The target was the halobacterial output domain-containing protein from Halorientalis, possibly a single domain of it.

Target sequence: MEAHAPAKPVERISTRVIESIADARGVDPTELDVPLYWEIDLEALDKLCASDSDDLAVTFTYDGTTVTVQSDGHVDVGGSAEA

Starting antibody Fv, numbered sequentially along each chain: VH: QVQLPESGPRLVKPSETLSLTCSVSGESDPNARYLYTWIRQHPGKGLEWIGNIDRIGIAIYSPSLKTRLTISIDTSKNQFYLRLNSATAADTAVYYCARLSARYDYSLNKLIFDAVWGQGTTVTVSS VL: DIVMTQSPLSLPVTPGEPASISCRSSQSLLYSNGNNYLDWYLQKPGQSPQLLIYLASNRASGVPDRFSGSGSGTYFTLKISRVEAEDVGVYYCMQGLRFPLTFGQGTKVEIK

In silico complex, binder last:
């Protein structure tokens, strides 16, 4: 029963993605560039993990870094793929 | 049309919590991404971003207010909230809510921004 | 924090004449996707701000074509080709590249 005043989300794939990118860059999540929040459909990522779909992966690039999100919730942040 | 009326007490005593609600009405575009945003304007001054929250509850706060600030959202009511603890006279301002949005238009191959602001509500922190 | 500096801070205008406002950022606002994350807002007297220009040069819906934006990197300009009485108010630039989102100090445009 969490619809009234939603608390800070815990263990969402969208949160894992944000934190994984921030960790890979050595910064706090609030120091990531704002366009990330416009370019990535964070709600869609959470829905992907809530589905019964297996073997799906989403790959995108954030500022030269490749990010892969699998439907099982695994997030891989590649090294800098600059150039 | 999208409207964002702000509501809450207009007078807050020092040390108490400043609490506001933004009610979002009107259509949403399922292909758009939204940041539900609080901005304030001190008397005779410019605009100051306070923070924002997205539909899934990820909140980002102004560093200067972070220790006192909570922003939350209830998508079933189309409302988002501002709570600023331990109010002081320095928190006296007009408070605006806004819905910042972006969508990608594939036919134009470009990013489209929009912003809708509420009318603002004056909150005075005084004994 | 990215500091946004507007010039001038006060701009008295004569209706029918052009007007120009500049905005400088302490860091480049150009992102790797080719967009400059610089927006312009107008706050008319007694009203909330309204979006005029987004991503440096795009007019928001319903904004008259006498408003135009230009610039890249750290320097941006808003131009009004022919000022009308309804254009009075305070103009703000805002950067949307990094949190915290930050505004310029504002440029007050008024009829002289």
């Amino acid at each position: 029963m969490e619809a009234h005043a939603p608390a800070k989300p815990v263990e969402r794939i969208s949160t894992r993605v944000i934190e994984s990118i921030a960790d890979a860059r050595g910064v706090d999540p609030t120091e990531l560039d704002v366009p990330l929040y416009w370019e990535i459909d964070l709600e869609a990522l959470d829905k992907l993990c809530a589905s019964d779909s297996d073997d799906l992966a989403v790959t995108f690039t954030y500022d030269g870094t490749t990010v892969t999100v699998q439907s099982d919730g695994h997030v891989d942040v590649g090294g800098s793929a600059e150039a | 049309q999208v409207q964002l009326p702000e509501s809450g007490p207009r007078l807050v005593k020092p040390s108490e919590t400043l609490s506001l609600t933004c009610s979002v009405s009107g259509e949403s575009d399922p292909n758009a991404r939204y940041l539900y945003t609080w901005i304030r304007q001190h008397p005779g001054k410019g605009l100051e971003w306070i923070g924002n929250i997205d539909r899934i509850g990820i909140a980002i706060y102004s560093p200067s207010l972070k220790t006192r600030l909570t922003i939350s959202i209830d998508t079933s009511k189309n409302q988002f909230y501002l709570r600023l603890n331990s109010a002081t006279a320095a928190d006296t301002a007009v408070y605006y809510c806004a819905r910042l949005s972006a969508r990608y238009d594939y036919s134009l191959n470009k990013l489209i921004f929009d912003a809708v602001w509420g009318q603002g509500t004056t909150v005075t922190v005084s004994s | 924090d990215i500091v946004m500096t507007q010039s001038p801070l006060s701009l008295p205008v004569t209706p029918g004449e052009p007007a120009s406002i500049s905005c400088r950022s302490s860091q480049s606002l150009l992102y790797s996707n080719g967009n400059n994350y610089l927006d312009w807002y107008l706050q008319k007297p007694g009203q909330s701000p309204q979006l005029l220009i987004y991503l440096a040069s795009n007019r928001a819906s319903g904004v008259p074509d006498r408003f135009s934006g230009s610039g890249s990197g750290t320097y941006f300009t808003l131009k009004i080709s022919r000022v009308e009485a309804e254009d009075v108010g305070v103009y703000y630039c805002m950067q949307g590249l990094r949190f915290p989102l930050t505004f310029g100090q504002g440029t007050k445009v008024e009829i002289k």

Every structure and outcome here was predicted by a model, with nothing measured in the laboratory.

## Candidate 1

Carrying VH L35F and VH I56T, the modelled complex appeared more stable than the starting design, and this became the running best. VH L35 had touched only target W38, whereas the larger phenylalanine also reached V34 and Y37. VH T56 kept the backbone hydrogen bond to target R12 and the contact with L42, and now lay against S14 and E43. A small hydroxyl-bearing side chain plausibly suited these polar neighbours, although neither swap was tested alone.

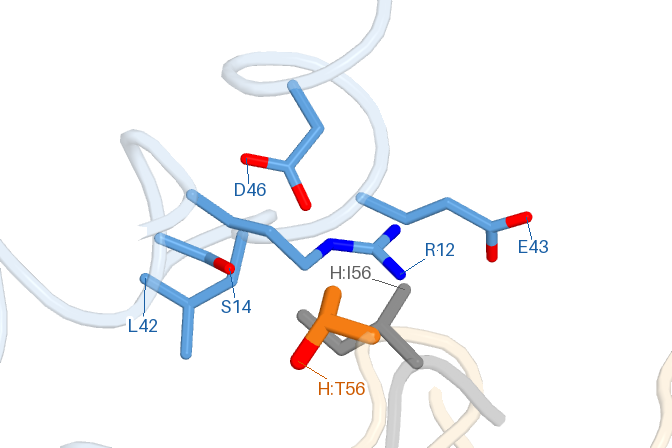
VH I56T beside target R12, S14, L42 and E43, with the old side chain gray, the new one orange and the target blue. Here and below, any dashes link polar atoms that lie close in one sampled model; the text counts only contacts that most of the models share.

## Candidate 2

For VH A102I with VL S32T, the predicted binding outlook was strongly negative. Isoleucine still touched target W38, but VH R33 and VH L100 no longer rested against it, suggesting that the added bulk displaced them. VL T32 also lost the serine's hydrogen bond to target D63.

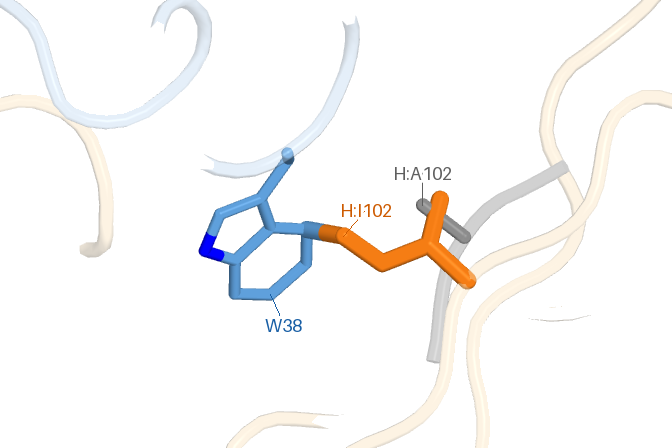
VH A102I beside target W38.

## Candidate 3

VH I58R and VL R98K moved predicted binding downward. VH R58 traded target S14 for I18, Y37 and a hydrogen bond to T15. VL K98 kept the salt bridge to target D33 but lost arginine's close packing there and its hydrogen bond to the E31 backbone. Preserving a charge did not preserve every interaction.

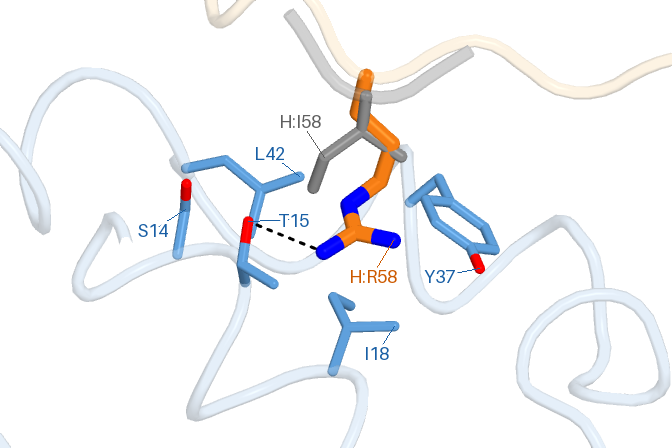
VH I58R among target S14, T15, I18 and Y37.

## Candidate 4

With VH R33L and VL F99L, the complex was predicted to be far less stable than the running best. VH R33 had lain against target W38 and formed a salt bridge with D41, which leucine could not supply. VL F99 had contacted target V34 and Y37. The model could not place this antibody reliably, so its new contacts were unknown.

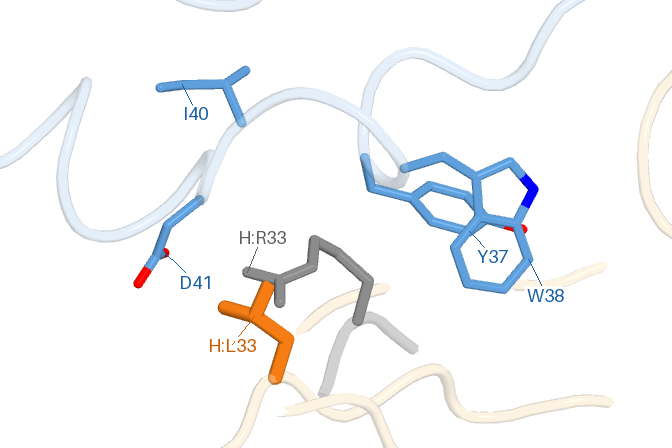
VH R33L with target Y37, W38, I40 and D41.

## Candidate 5

The computed binding outlook for VH R33M with VH I60H was strongly negative. Methionine was long but lacked the charge to pair with target D41, while histidine replaced an isoleucine that had touched target T30. The binding arrangement was again uncertain. Losing VH R33 was a plausible cause shared with the previous candidate.

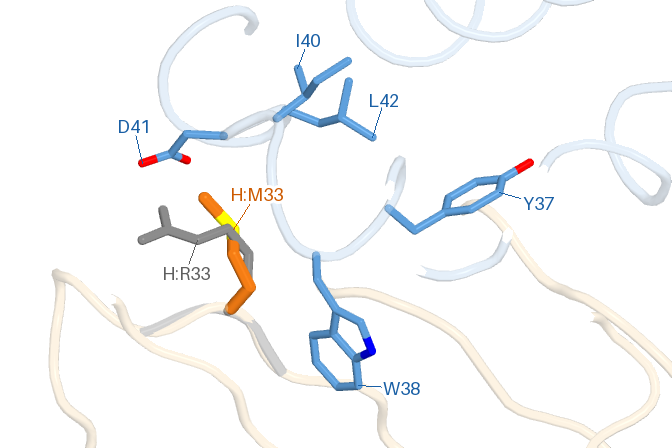
VH R33M laid onto the earlier design's pose, near target W38 and D41.

## Candidate 6

VL Y37R and VL F99I sent predicted binding sharply downward. VL R37 exchanged the tyrosine's contact with target P35 for W38 and a salt bridge to E39. VL I99 met target D33 instead of V34 and Y37, and several VH contacts shifted. The new salt bridge apparently could not compensate for removing the aromatic rings.

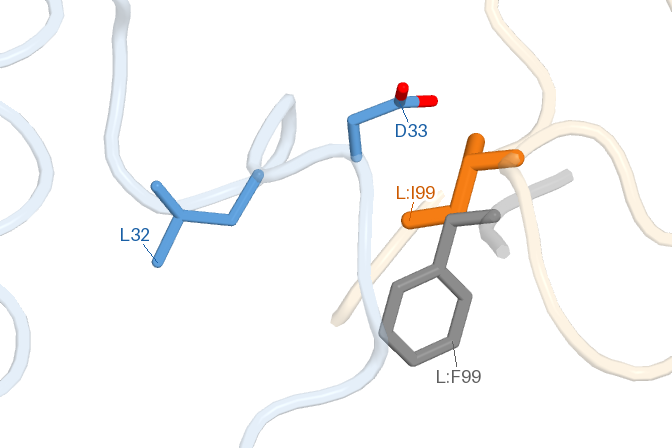
VL F99I near target L32 and D33, with the old binder laid onto the new pose.

## Candidate 7

Carrying VH F35Y and VH T56Q, the modelled complex looked much less stable than the running best. The tyrosine hydrogen-bonded to the backbone of target Y37 but lost V34. The glutamine gave up target S14 and L42, and neighbouring VH R55 lost its salt bridge to E43, perhaps because the longer side chain unsettled the loop.

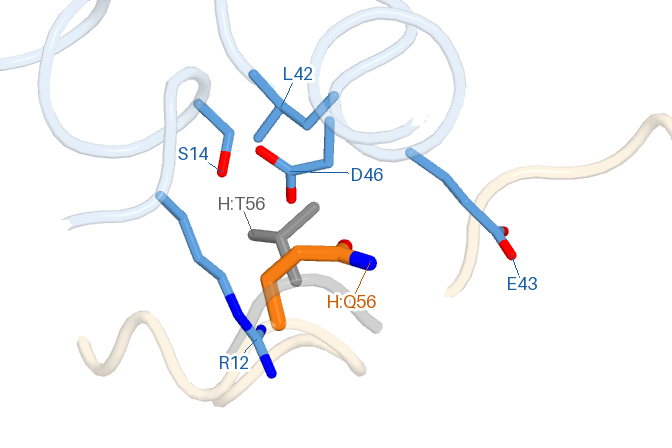
VH T56Q beside target R12, S14, L42 and E43.

## Candidate 8

For VH S101N with VL F99I, the expected effect on binding was strongly negative. VH position 101 only grazed target W38 before and after. VL I99 kept target V34 and gained T30 but lost Y37, suggesting that a branched aliphatic group was a poor substitute for a ring beside that tyrosine.

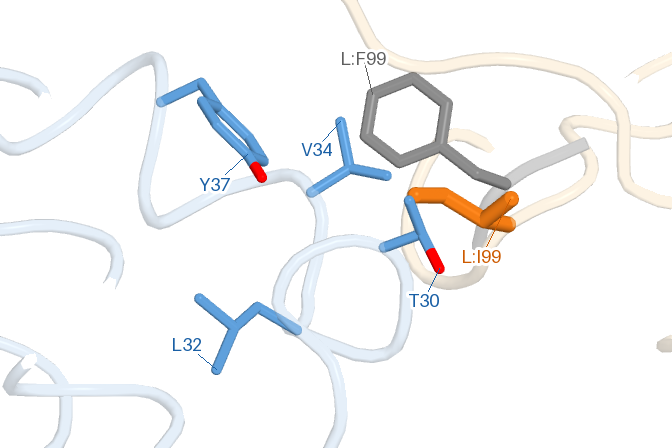
VL F99I among target T30, L32, V34 and Y37.

## Candidate 9

VH S28T and VL Y31H moved predicted binding upward, and both entered the running best. VH position 28 made no lasting target contact in either form. VL H31, like the tyrosine, touched target D33 and P35 and hydrogen-bonded to Y62, while VL R98 lost its packing against D33. These contacts did not explain the gain.

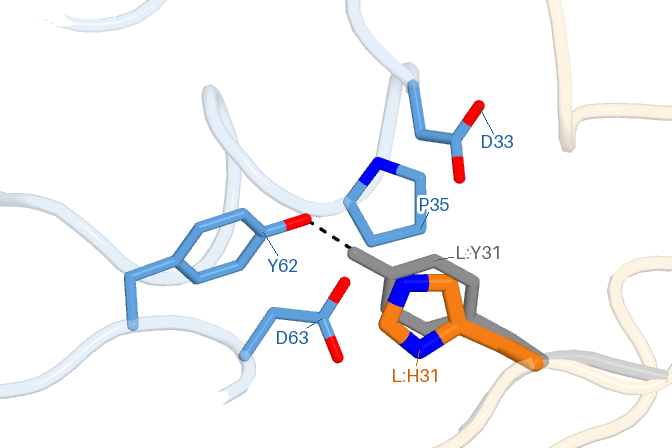
VL Y31H with target D33, P35, Y62 and D63.

## Candidate 10

With VH L100I and VL G96L, the computed complex appeared less stable than the running best. Isoleucine made fuller contact with target W38, and VL position 96 still only brushed target V34 and P35. The contacts offered no clear cause, though replacing glycine can restrict a loop's shape.

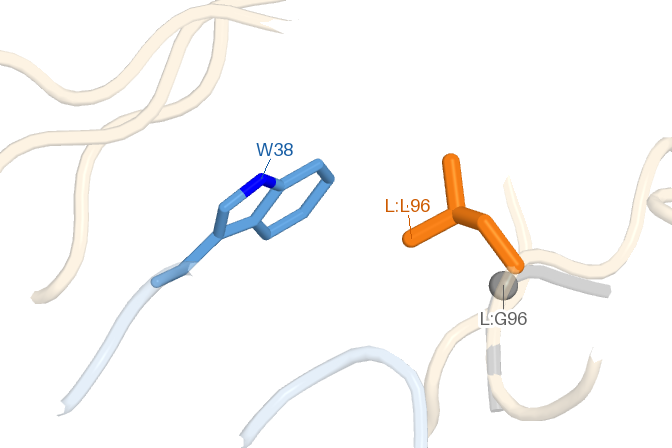
VL G96L near target W38.

## Candidate 11

The predicted binding outlook for VH F35L with VH L111W was positive, making this the running best. Restoring VH L35 gave up target V34 but retained Y37 and W38. VH L111 had made no consistent contact, whereas tryptophan reached target W38 and E39, and VH I58 also gained target Y37. The broad indole ring probably helped by covering more of the surface around W38.

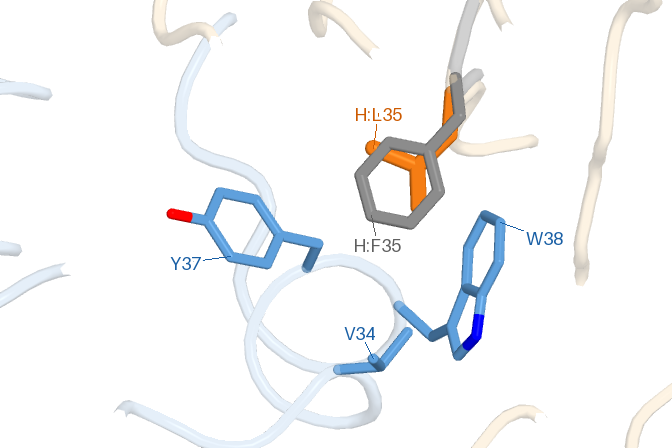
VH F35L beside target V34, Y37 and W38.

## Candidate 12

With VH P30T and VH R55E, the direction of predicted binding was downward. Glutamate replaced a salt bridge to target E43 with a like charge close by, a probable source of repulsion. VH R33 picked up a salt bridge to E43 but lost its hydrogen bond to the target W38 backbone. VH T30 lost only a faint contact with target D41.

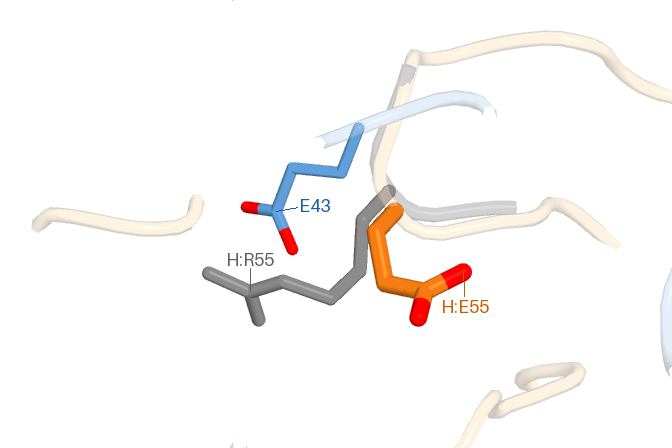
VH R55E beside target E43.

## Candidate 13

Carrying VL R98L and VL F99L, the modelled complex appeared less stable than the running best. VL L98 still touched target D33 but could not form a salt bridge, and VL L99 kept target V34 but lost Y37. A new hydrogen bond from VL H31 to target D33 was seemingly too little compensation.

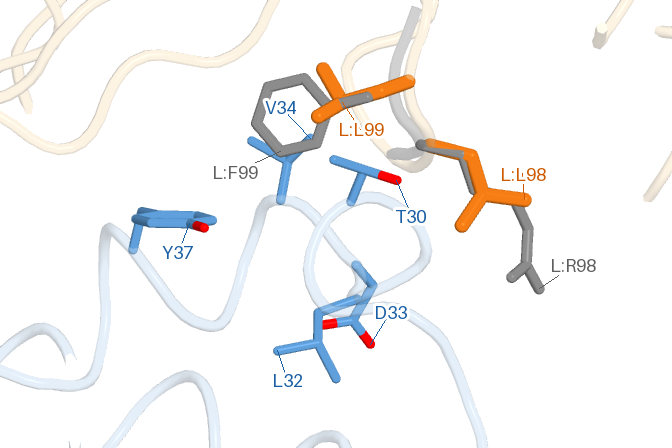
VL R98L and VL F99L with target D33, V34 and Y37.

## Candidate 14

For VH D54Y with VH T56Y, the computed binding outlook was strongly negative. VH position 54 stayed against target Y37, but VH Y56 lost threonine's hydrogen bond to target S14 and its contact with E43. VH L35 and VH I58 both lost target Y37, as if the bulky rings had crowded the site.

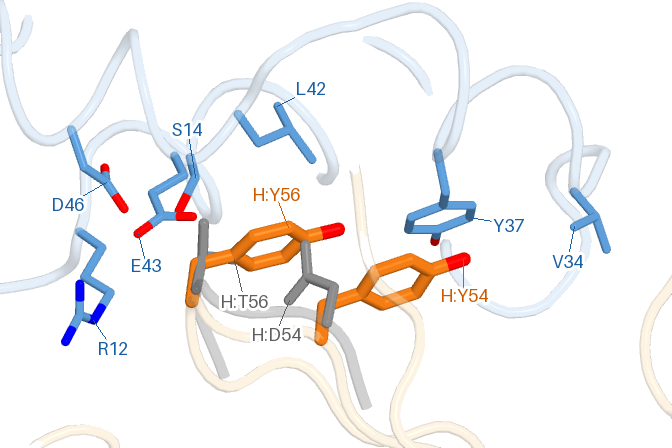
VH D54Y and VH T56Y among target R12, S14, Y37, L42 and E43.

## Candidate 15

VH T56I and VL L97Y drove predicted binding steeply downward. Both positions kept their backbone hydrogen bonds, to target R12 and V34 respectively. However, isoleucine had no hydroxyl to offer target S14, and tyrosine lost leucine's contact with target P35. Either side-chain loss could have mattered.

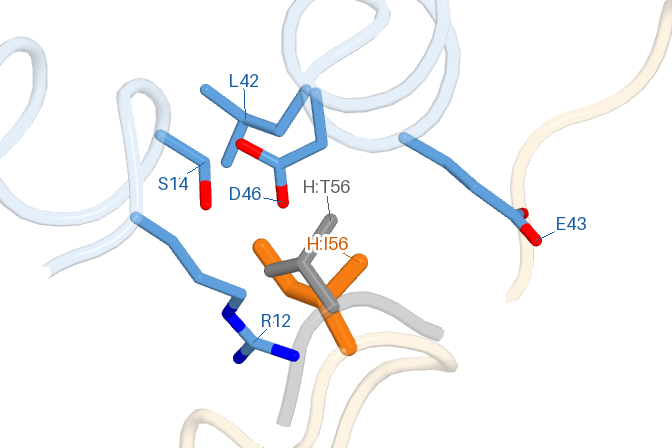
VH T56I beside target R12, S14, L42 and E43.

## Candidate 16

With VH T56Q and VH I58L, the complex was predicted to be far less stable than the running best. Glutamine hydrogen-bonded to target D46 but lost the bonds to R12 and S14. Leucine only skimmed target I18 and Y37, where isoleucine had rested against S14 and Y37. The earlier, beta-branched pair seemed to fit this surface more closely.

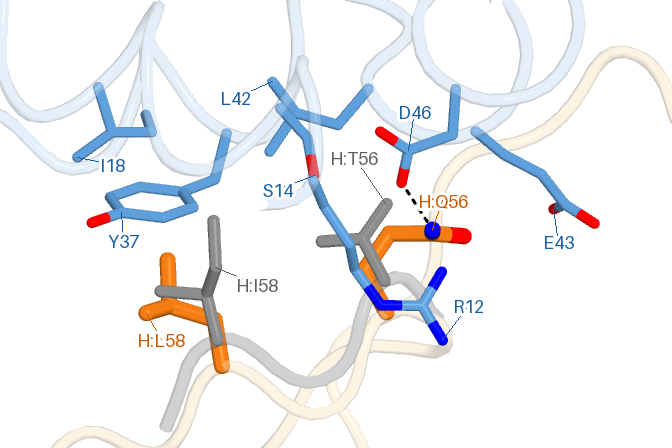
VH T56Q and VH I58L with target R12, S14, I18, Y37 and D46.

## Candidate 17

The predicted binding outlook for VH I60V with VH L100V was roughly neutral, and the running best was retained. VH V60 lost target T30 and only grazed Y37, while VH V100 still contacted target W38. Smaller hydrophobic side chains appeared tolerable here, at least together.

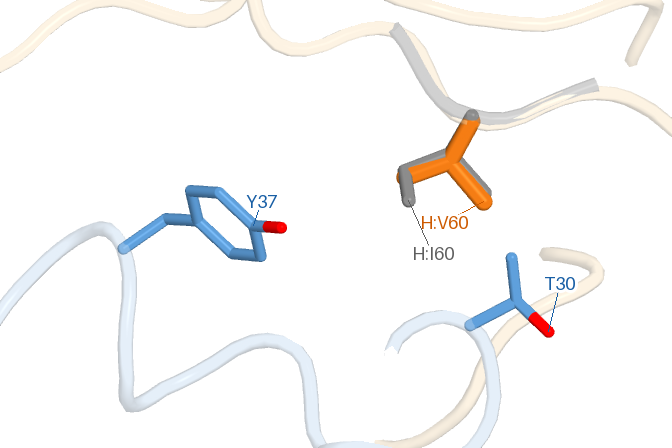
VH I60V near target T30 and Y37.

## The final design and what the target favored

Candidate 11 was the best overall and was predicted to bind far better than the start. It carried VH S28T, VH I56T, VH L111W and VL Y31H, with VH position 35 back at leucine.

Final sequence: VH: QVQLPESGPRLVKPSETLSLTCSVSGETDPNARYLYTWIRQHPGKGLEWIGNIDRTGIAIYSPSLKTRLTISIDTSKNQFYLRLNSATAADTAVYYCARLSARYDYSLNKWIFDAVWGQGTTVTVSS VL: DIVMTQSPLSLPVTPGEPASISCRSSQSLLHSNGNNYLDWYLQKPGQSPQLLIYLASNRASGVPDRFSGSGSGTYFTLKISRVEAEDVGVYYCMQGLRFPLTFGQGTKVEIK

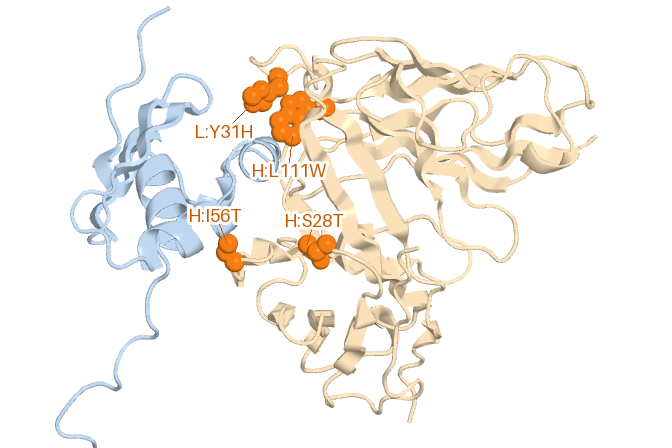
The final complex, with the target pale blue, the binder pale orange and side chains that differ from the start as orange spheres.

Because the swaps came in pairs, preferences at single positions remained inferences. The predictions favored hydrophobic cover for target V34, P35, Y37 and W38. VH L35, L100, A102, W111 and F113 surrounded target W38, VL H31, Y37 and L97 met target P35, and the ring of VL F99 spanned target V34 and Y37. Around this patch, they favored arginines at VH 33, VH 55 and VL 98, paired with target D41, E43 and D33 respectively. At VH 56 they favored a small, polar threonine able to hydrogen-bond to target S14, with isoleucine nearby at VH 58.

The predictions disfavored designs that removed those arginines, placed a negative charge beside target E43, made VL F99 aliphatic, or enlarged VH T56 or VH A102, even when new contacts formed in exchange.